Substitutions in a minibinder against EthD

We begin with a 91-residue minibinder that rests three of its helices against a mostly helical patch of the ethyl tert-butyl ether degradation protein EthD, from a Rhodobiaceae bacterium.

Target sequence: MIKLSFCLTRKSHLSRSEFQDYWINKHAPLVKSVSKDLKILKYDQIHCQNFDYLDTLRRARVPEGDFPHDYDGIAELYWGSWNIFKNINNEKKSRDAARLLWEDESKFINFHKSPQMFSNIKEIF

Starting design: MTLLQFLFLIMNSAEREQLIRNILKDGVEAGEQGDQESIASLKLDTKEVAQVMDEESYQVFKRIARELMREHGPKARKALEELLEVLEENR

Backbone model:
Amino acid sequence: MIKLSFCLTRKSHLSRSEFQDYWINKHAPLVKSVSKDLKILKYDQIHCQNFDYLDTLRRARVPEGDFPHDYDGIAELYWGSWNIFKNINNEKKSRDAARLLWEDESKFINFHKSPQMFSNIKEIF
Amino acid sequence: MTLLQFLFLIMNSAEREQLIRNILKDGVEAGEQGDQESIASLKLDTKEVAQVMDEESYQVFKRIARELMREHGPKARKALEELLEVLEENR
């Protein structure tokens, strides 16, 4: 099983709440509607929040200066294997689905500040 | 870069040829059915791969398109000609 993490930065015209609202209410249903076409096994949205004491926690490791870039959310997507992911574009419906999601993402995500990464999961507990 | 472009770049030559063949066969079917929405999406697919393809893949695309044009009627040929036009415009 492989995971893609998409660390999301909102477009500058959106508040975090506007971004997160669109993400769960408009974008998430689109992902669900095409998930089988894209062979996605699991999709999680991690909605980042500014809870009390977060800056204090961060200062324990970054005692001075600016904090690193802060994300508005993290999308977590799972496929059964690299081979499955590598071959999803063989079908027109899968290519159309990927394009549909990309086009919707471009409405609310600042792609330039939103890194993606593939990972293997090491479960400790 | 789109997901299609990314995946095309990591494919080997045989995988690239199969993807190209699938796009063109879908173009034949869409042309025969008069399915303009599918033709439009296949034009986008063609544009995306054209922007990242190597010379070998470009020649493979033209070769397979010509083969399919000889095997099918005027509606399919028109659809394939439209895809070839997009290929040339974006190479």

On the binder's first helix, L3, L4 and L7 lie against the target's F85, I88, N89 and R95. From the second, E15 and D26 form salt bridges with target K86 and R95, and N22 hydrogen-bonds to the backbone of target N90. The third brings serines, leucines and acidic side chains to the target's K92, R95, D96 and R99.

All structures and outcomes here are computed, and no experiment supports these judgements of interface quality. Each variant is compared with the parent sequence, meaning the best design up to that point. Substitutions are always in the binder, and every residue mentioned from position 82 upward is the target's.

1. With S38D, the modelled interface is essentially unchanged. On the third helix, the serine's hydrogen bond to target K92 gives way to a salt bridge with the same lysine, while binder S41 loses its hydrogen bond to target D96. Gain and loss may cancel, and the parent sequence stays.

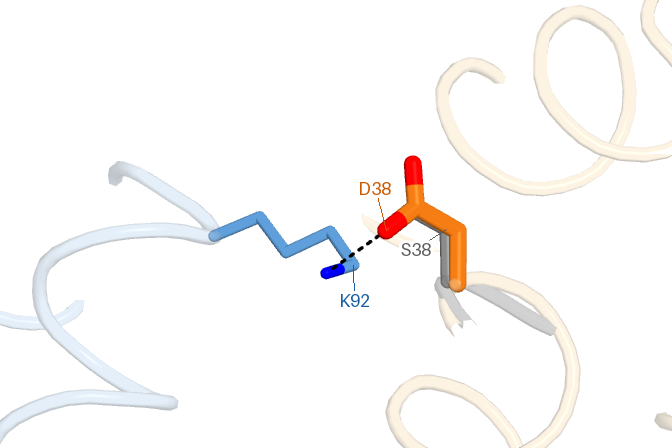
S38D beside target K92, with the old side chain in gray, the new one in orange and the target in blue. Dashes in these pictures mark polar contacts in a single prediction; some don't hold up in repeat predictions, and the text doesn't count them.

2. L4Y+L42P makes the modelled interface deteriorate sharply. In the parent sequence, L4 rests against target N89 and R95, and L42 against K92, but the variant cannot be placed reliably. Tyrosine may be too bulky, and proline tends to disrupt a helix, so either could be responsible. Neither is kept.

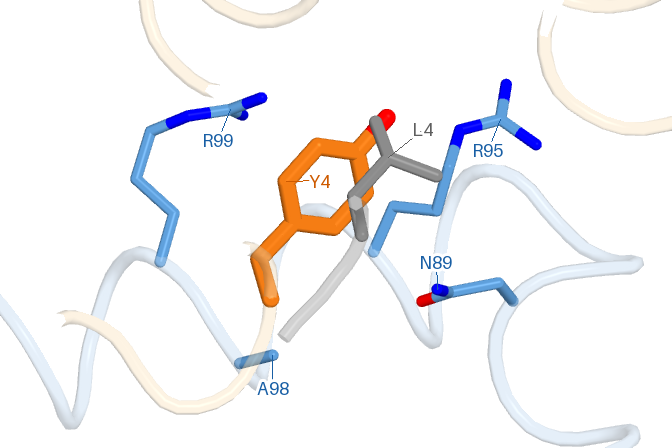
L4Y with target N89, R95, A98 and R99.

3. Under I10F+L19H, the modelled interface deteriorates, and the pair is dropped. I10, on the first helix, only grazes target W82 and K86, while L19, on the second, leans on N89. Both become rings, one of them polar, but the variant's position is too uncertain to show what either does.

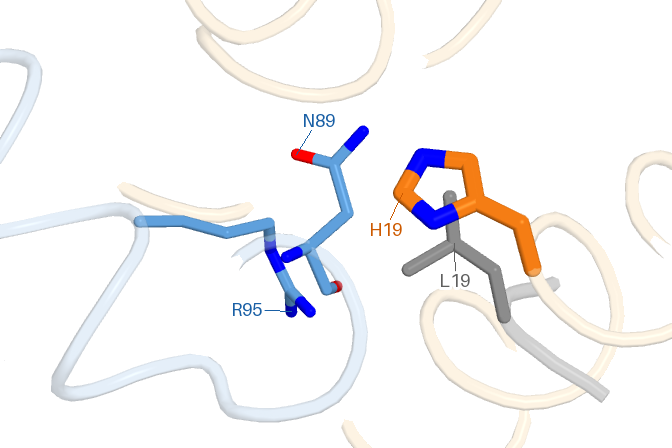
L19H with target N89 and R95.

4. Next comes D26K, and the modelled interface deteriorates severely. The aspartate's salt bridge with target R95 cannot be made by lysine, and no dependable binding arrangement emerges. The likely reason is that a positive charge now faces an already positive stretch of the target. D26 stays.

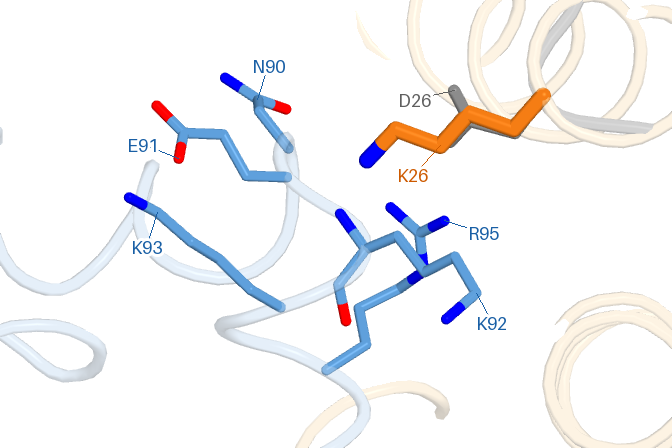
D26K, laid onto the earlier design's pose, with target N90, E91, K92, K93 and R95.

5. The modelled interface deteriorates with F6L+N22D. F6, on the first helix, brushes target F85, and N22 bonds to the backbone of N90. Leucine is smaller than phenylalanine, and aspartate lacks asparagine's hydrogen-bond donor. Either difference might matter, but the variant has no trustworthy placement to examine, and we set it aside.

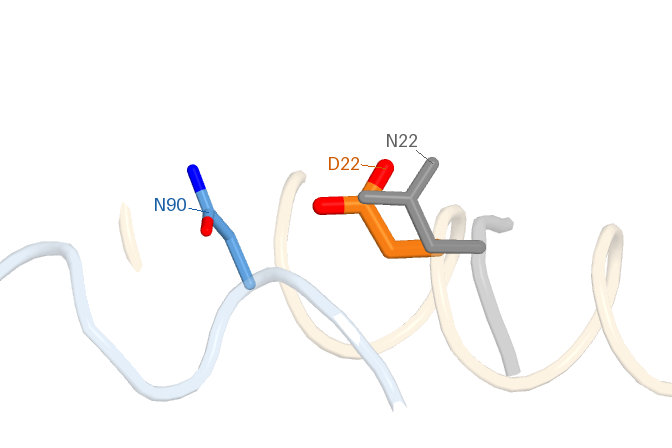
N22D beside target N90.

6. For L4I+E48R, the modelled interface deteriorates greatly, and the pair is discarded. Binder E48 forms a salt bridge with target R99, which an arginine would be expected to repel. Isoleucine, meanwhile, alters the shape that position 4 offers to N89 and R95. The pose becomes uncertain, and the two effects cannot be separated.

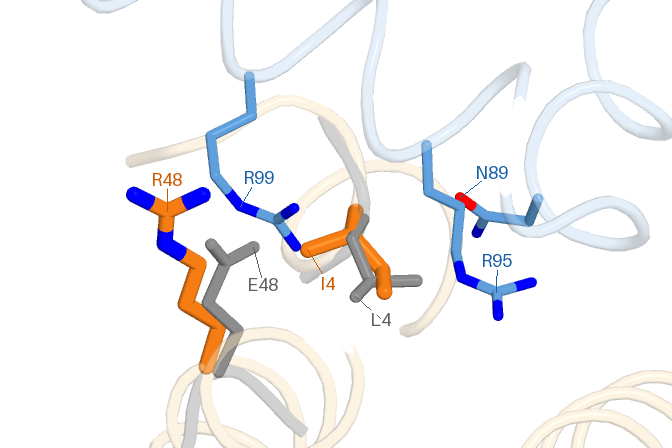
L4I and E48R with target N89, R95 and R99.

7. L3F+E15Q causes the modelled interface to deteriorate. Phenylalanine preserves the leucine's contacts with target F85 and I88 and also reaches A98. Neutral Q15, however, gives up the salt bridge to K86 and merely skims N87. The lost charge pair is a plausible cause, though the larger ring could contribute, and the parent sequence stands.

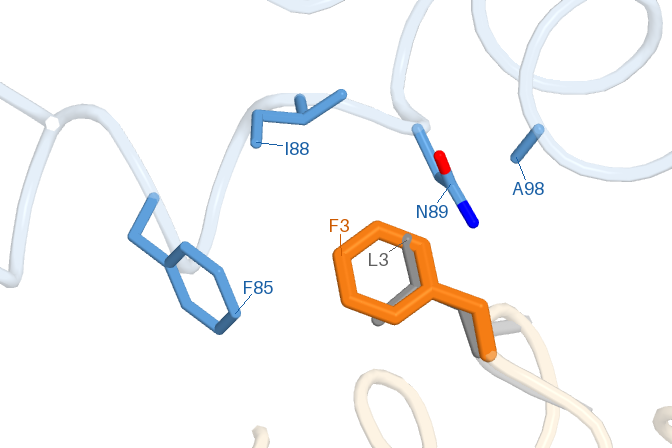
L3F with target F85, I88, N89 and A98.

8. With I10F alone, the modelled interface also deteriorates. Where isoleucine lightly meets target W82 and K86, phenylalanine settles against K86 only. The contacts do not really explain the setback, but this substitution is harmful without L19H and may account for some of the result in variant 3. I10 remains.

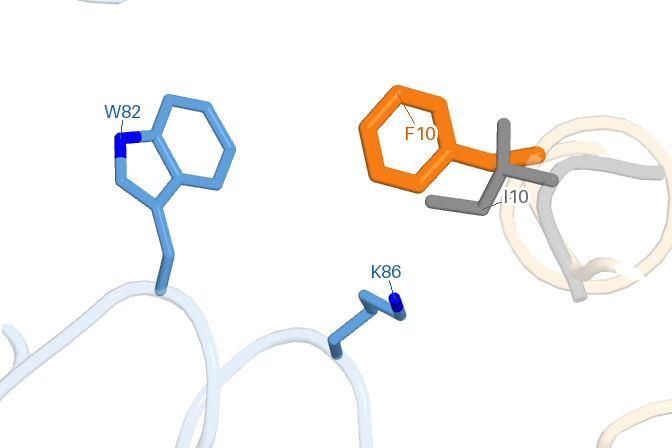
I10F with target W82 and K86.

9. L7N+R21Q follows, and the modelled interface improves. Leucine 7 lies against target F85 and N89, whereas asparagine hydrogen-bonds to the F85 backbone and rests against K86. A short amide may suit this spot, where a target helix ends and backbone groups are available. Position 21, on the second helix, has no lasting target contact as either residue, yet an indirect effect is possible. Both substitutions enter the parent sequence.

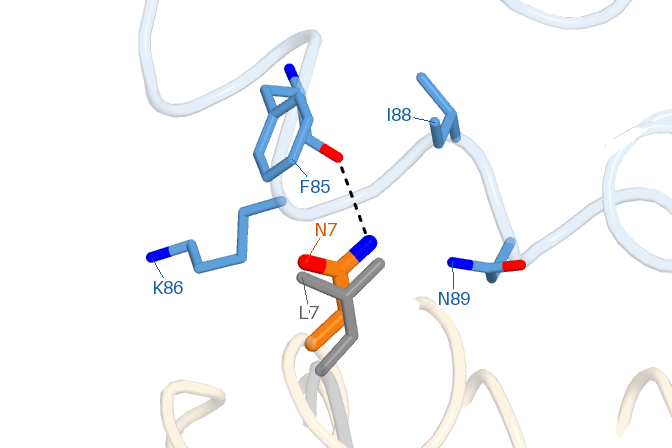
L7N with target F85, K86, I88 and N89.

10. With I23V+D26E, the modelled interface improves. Position 23 only grazes target R95, before and after. Glutamate 26 retains the R95 salt bridge and now also lies along K92 and hydrogen-bonds to its backbone, presumably thanks to its extra length. Elsewhere, binder N7 gains a hydrogen bond to N89 and S38 fits closer to K92, while L3 loses contact with A98. E26 offers the more visible explanation, but it is not tested alone, and both are carried forward.

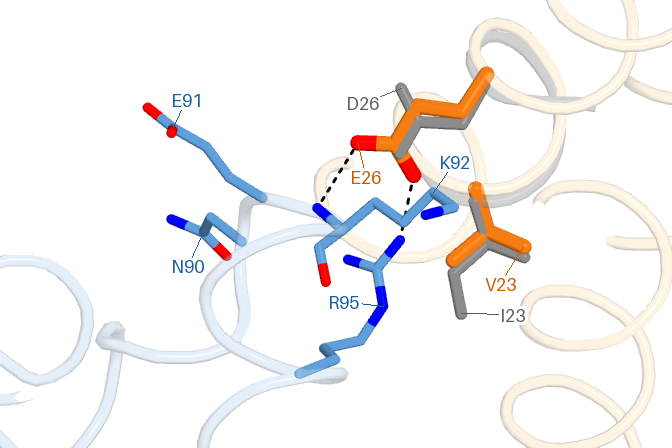
D26E and I23V with target N90, E91, K92 and R95.

11. Given N7M+L44D, the modelled interface deteriorates. Methionine touches target F85, K86 and N89 but loses the asparagine's hydrogen bonds to them. On the third helix, L44 rests against R99, whereas the shorter aspartate hardly reaches it, despite its complementary charge. Binder L3 and F6 also lose contact with I88 and F85, respectively. Either substitution could be costly, and neither is retained.

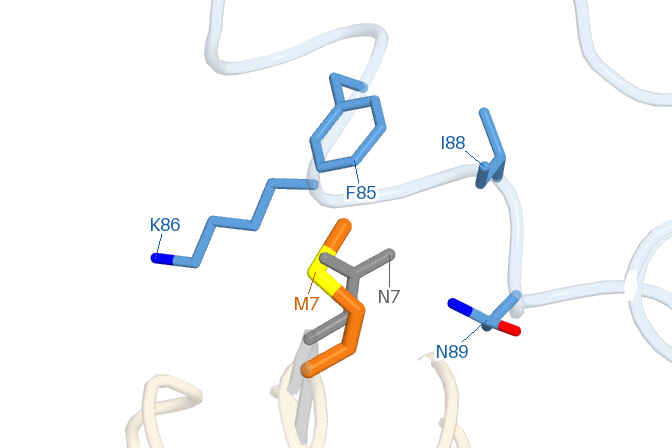
N7M with target F85, K86, I88 and N89.

12. Q33K+S41T leaves the modelled interface about where it was. Position 33, on the second helix, does not engage the target in either form. Threonine keeps the serine's hydroxyl and its hydrogen bond to target K92, although binder S38 loses its own bond to that lysine. The pair seems tolerated, but the parent sequence is unchanged.

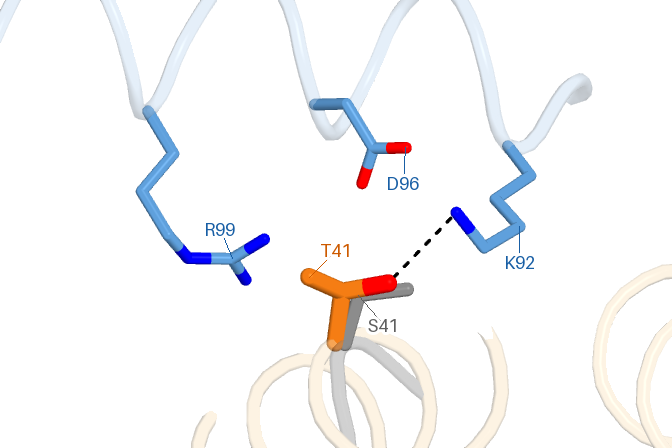
S41T with target K92, D96 and R99.

13. The modelled interface deteriorates markedly under L44V+D45E. Valine scarcely reaches target R99, which the leucine covers. D45 forms salt bridges with both R95 and R99, but glutamate keeps only the R95 bridge and still sits near the like-charged D96. Binder L3 also lets go of I88, and S38 loses its bond to K92. Both substitutions loosen the hold on R99, which may explain the damage, and both are dropped.

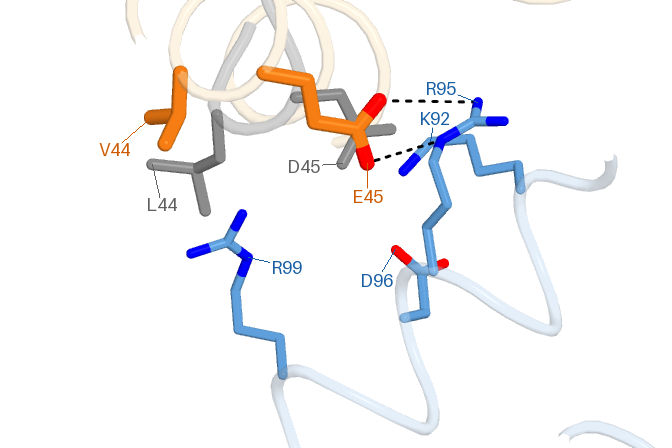
D45E and L44V with target K92, R95, D96 and R99.

14. With N22D+S41E, the modelled interface deteriorates steeply. D22 loses the hydrogen bond to the target's N90 backbone. E41 turns a hydrogen bond with K92 into a salt bridge, but presses its negative charge against target D96. Binder L3 regains A98, while N7 loses its bond to N89. The new salt bridge apparently cannot offset the rest, and the pair is not adopted.

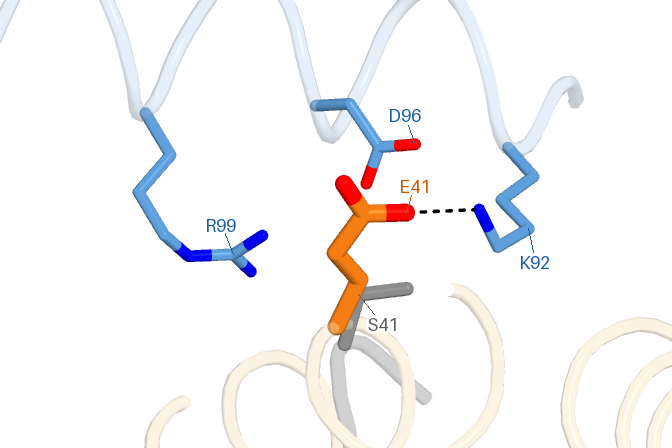
S41E with target K92, D96 and R99.

15. On introducing I10W+N22Q, we see the modelled interface deteriorate heavily. In the current parent sequence, I10 nestles against target W82 and K86, but tryptophan keeps no consistent contact. Q22 forfeits the N90 backbone bond, perhaps because its amide sits farther out. Binder N7 moves against N89 but loses its backbone bonds to F85 and K86, and F6 leaves F85. The first helix seems to have shifted, and we keep neither substitution.

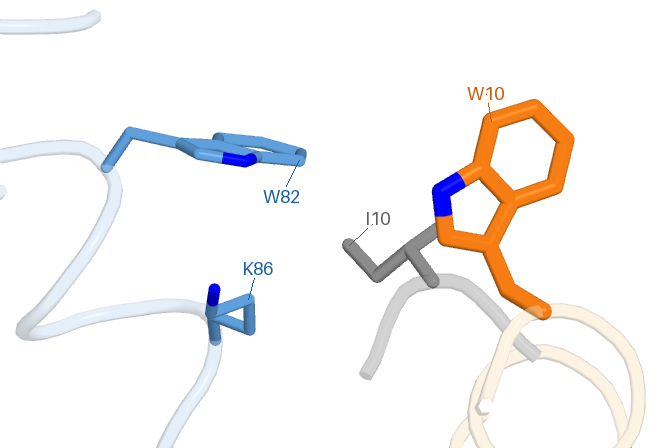
I10W with target W82 and K86.

16. F6R+D45N makes the modelled interface deteriorate drastically, and is discarded. F6 by now sits among the target's aromatic W82, F85 and F118, an unpromising place for a charged arginine. Asparagine removes the charge that D45 offers to R95 and R99. Both are plausible causes, and the variant's placement is too doubtful to choose between them.

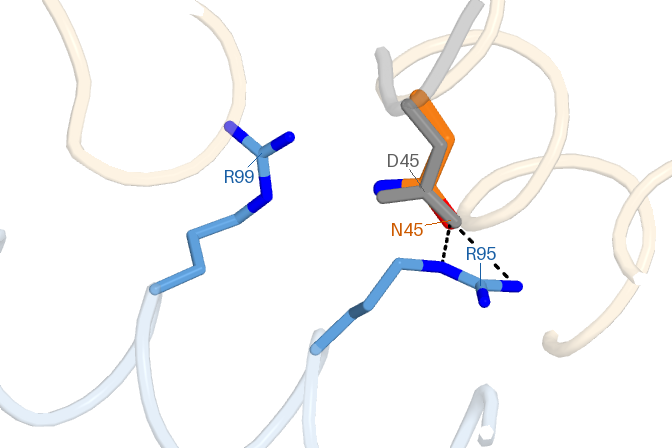
D45N with target R95 and R99.

17. With N7L+Q21R, the modelled interface holds roughly steady. Leucine contacts target F85, K86 and N89 without hydrogen bonds, position 21 remains uninvolved, and binder L3 and F6 lose I88 and F85. This reverses variant 9, so that earlier gain may be modest or depend on the surrounding sequence. Since leucine behaves much like the methionine of variant 11, suspicion there leans toward L44D. N7 and Q21 stay.

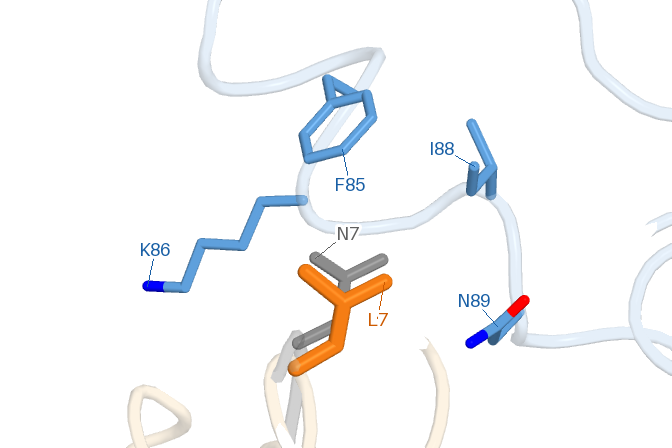
N7L with target F85, K86, I88 and N89.

18. For N7Y+E15L, the modelled interface deteriorates badly. Tyrosine puts a large ring where N7 bonds to target F85, K86 and N89, and leucine removes the E15 salt bridge to K86. Both changes affect the surroundings of the same lysine, and no reliable pose is found, so their shares are unknown. The parent sequence stands.

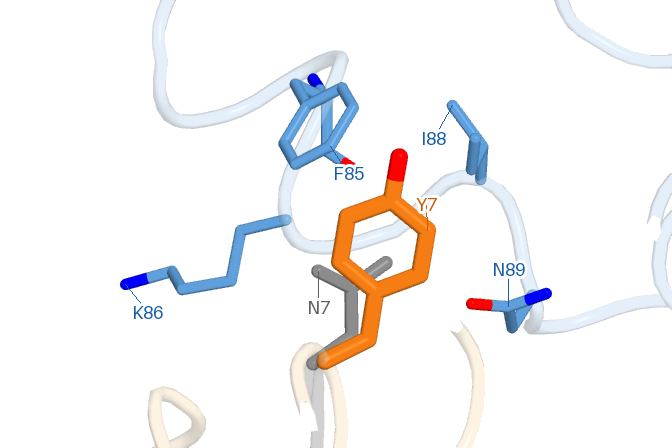
N7Y, laid onto the earlier design's pose, with target F85, K86, I88 and N89.

19. With T2V, the modelled interface improves. Threonine, in the loop before the binder's first helix, has no persistent contact with the target, whereas valine rests against W102. Exchanging a hydroxyl for a methyl group leaves the size similar and probably gives the tryptophan ring a better nonpolar partner. This substitution acts alone and is kept.

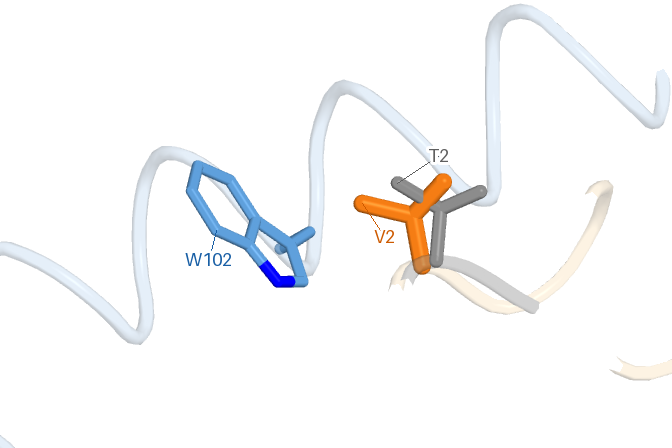
T2V beside target W102.

The best design overall carries T2V+L7N+R21Q+I23V+D26E. Its modelled interface is confidently predicted and improves greatly on that of the starting design.

Final design: MVLLQFNFLIMNSAEREQLIQNVLKEGVEAGEQGDQESIASLKLDTKEVAQVMDEESYQVFKRIARELMREHGPKARKALEELLEVLEENR

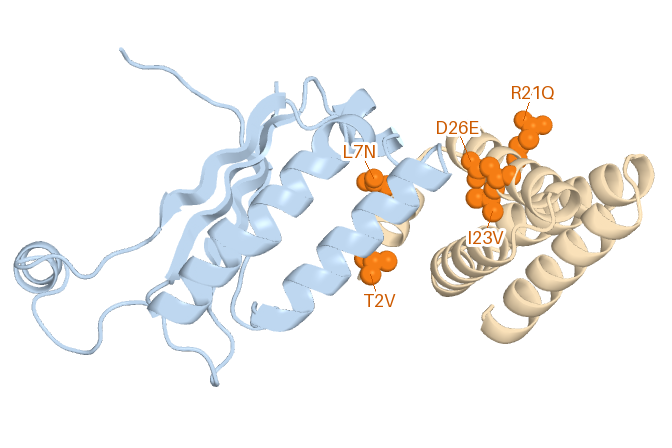
The whole final complex, with the target in pale blue, the binder in pale orange and side chains that differ from the start as orange spheres.

So what does this target want? Toward its hydrophobic residues, the predictions favor nonpolar side chains of the right size: binder V2 against W102, L3 against F85, I88 and A98, F6 against F85 and F118, and I10 against W82 and K86. L4 and L42 add contact with N89, R95 and K92. Position 7 takes asparagine, bonded to the target backbone, though leucine does about as well when R21 returns with it.

Toward the target's positive charges, the predictions favor well-placed acids: binder E15 for K86, E26 for R95 and the K92 backbone, D45 for R95 and R99, and E48 for R99, with L44 lying against that last arginine. Length appears to matter, since glutamate gains contacts at 26 and loses one at 45. Small polar residues suit positions 38 and 41 beside K92, and asparagine suits position 22 beside the N90 backbone.

The clearest things to avoid, each tested singly, are lysine at 26 and phenylalanine at 10. With less certainty, because these substitutions come in pairs, the predictions also argue against removing the acids at 15, 45 or 48, shortening L44, replacing N22, placing an acid at 41 next to target D96, or introducing bulky rings at 4, 7 or 10, arginine at 6 or proline at 42.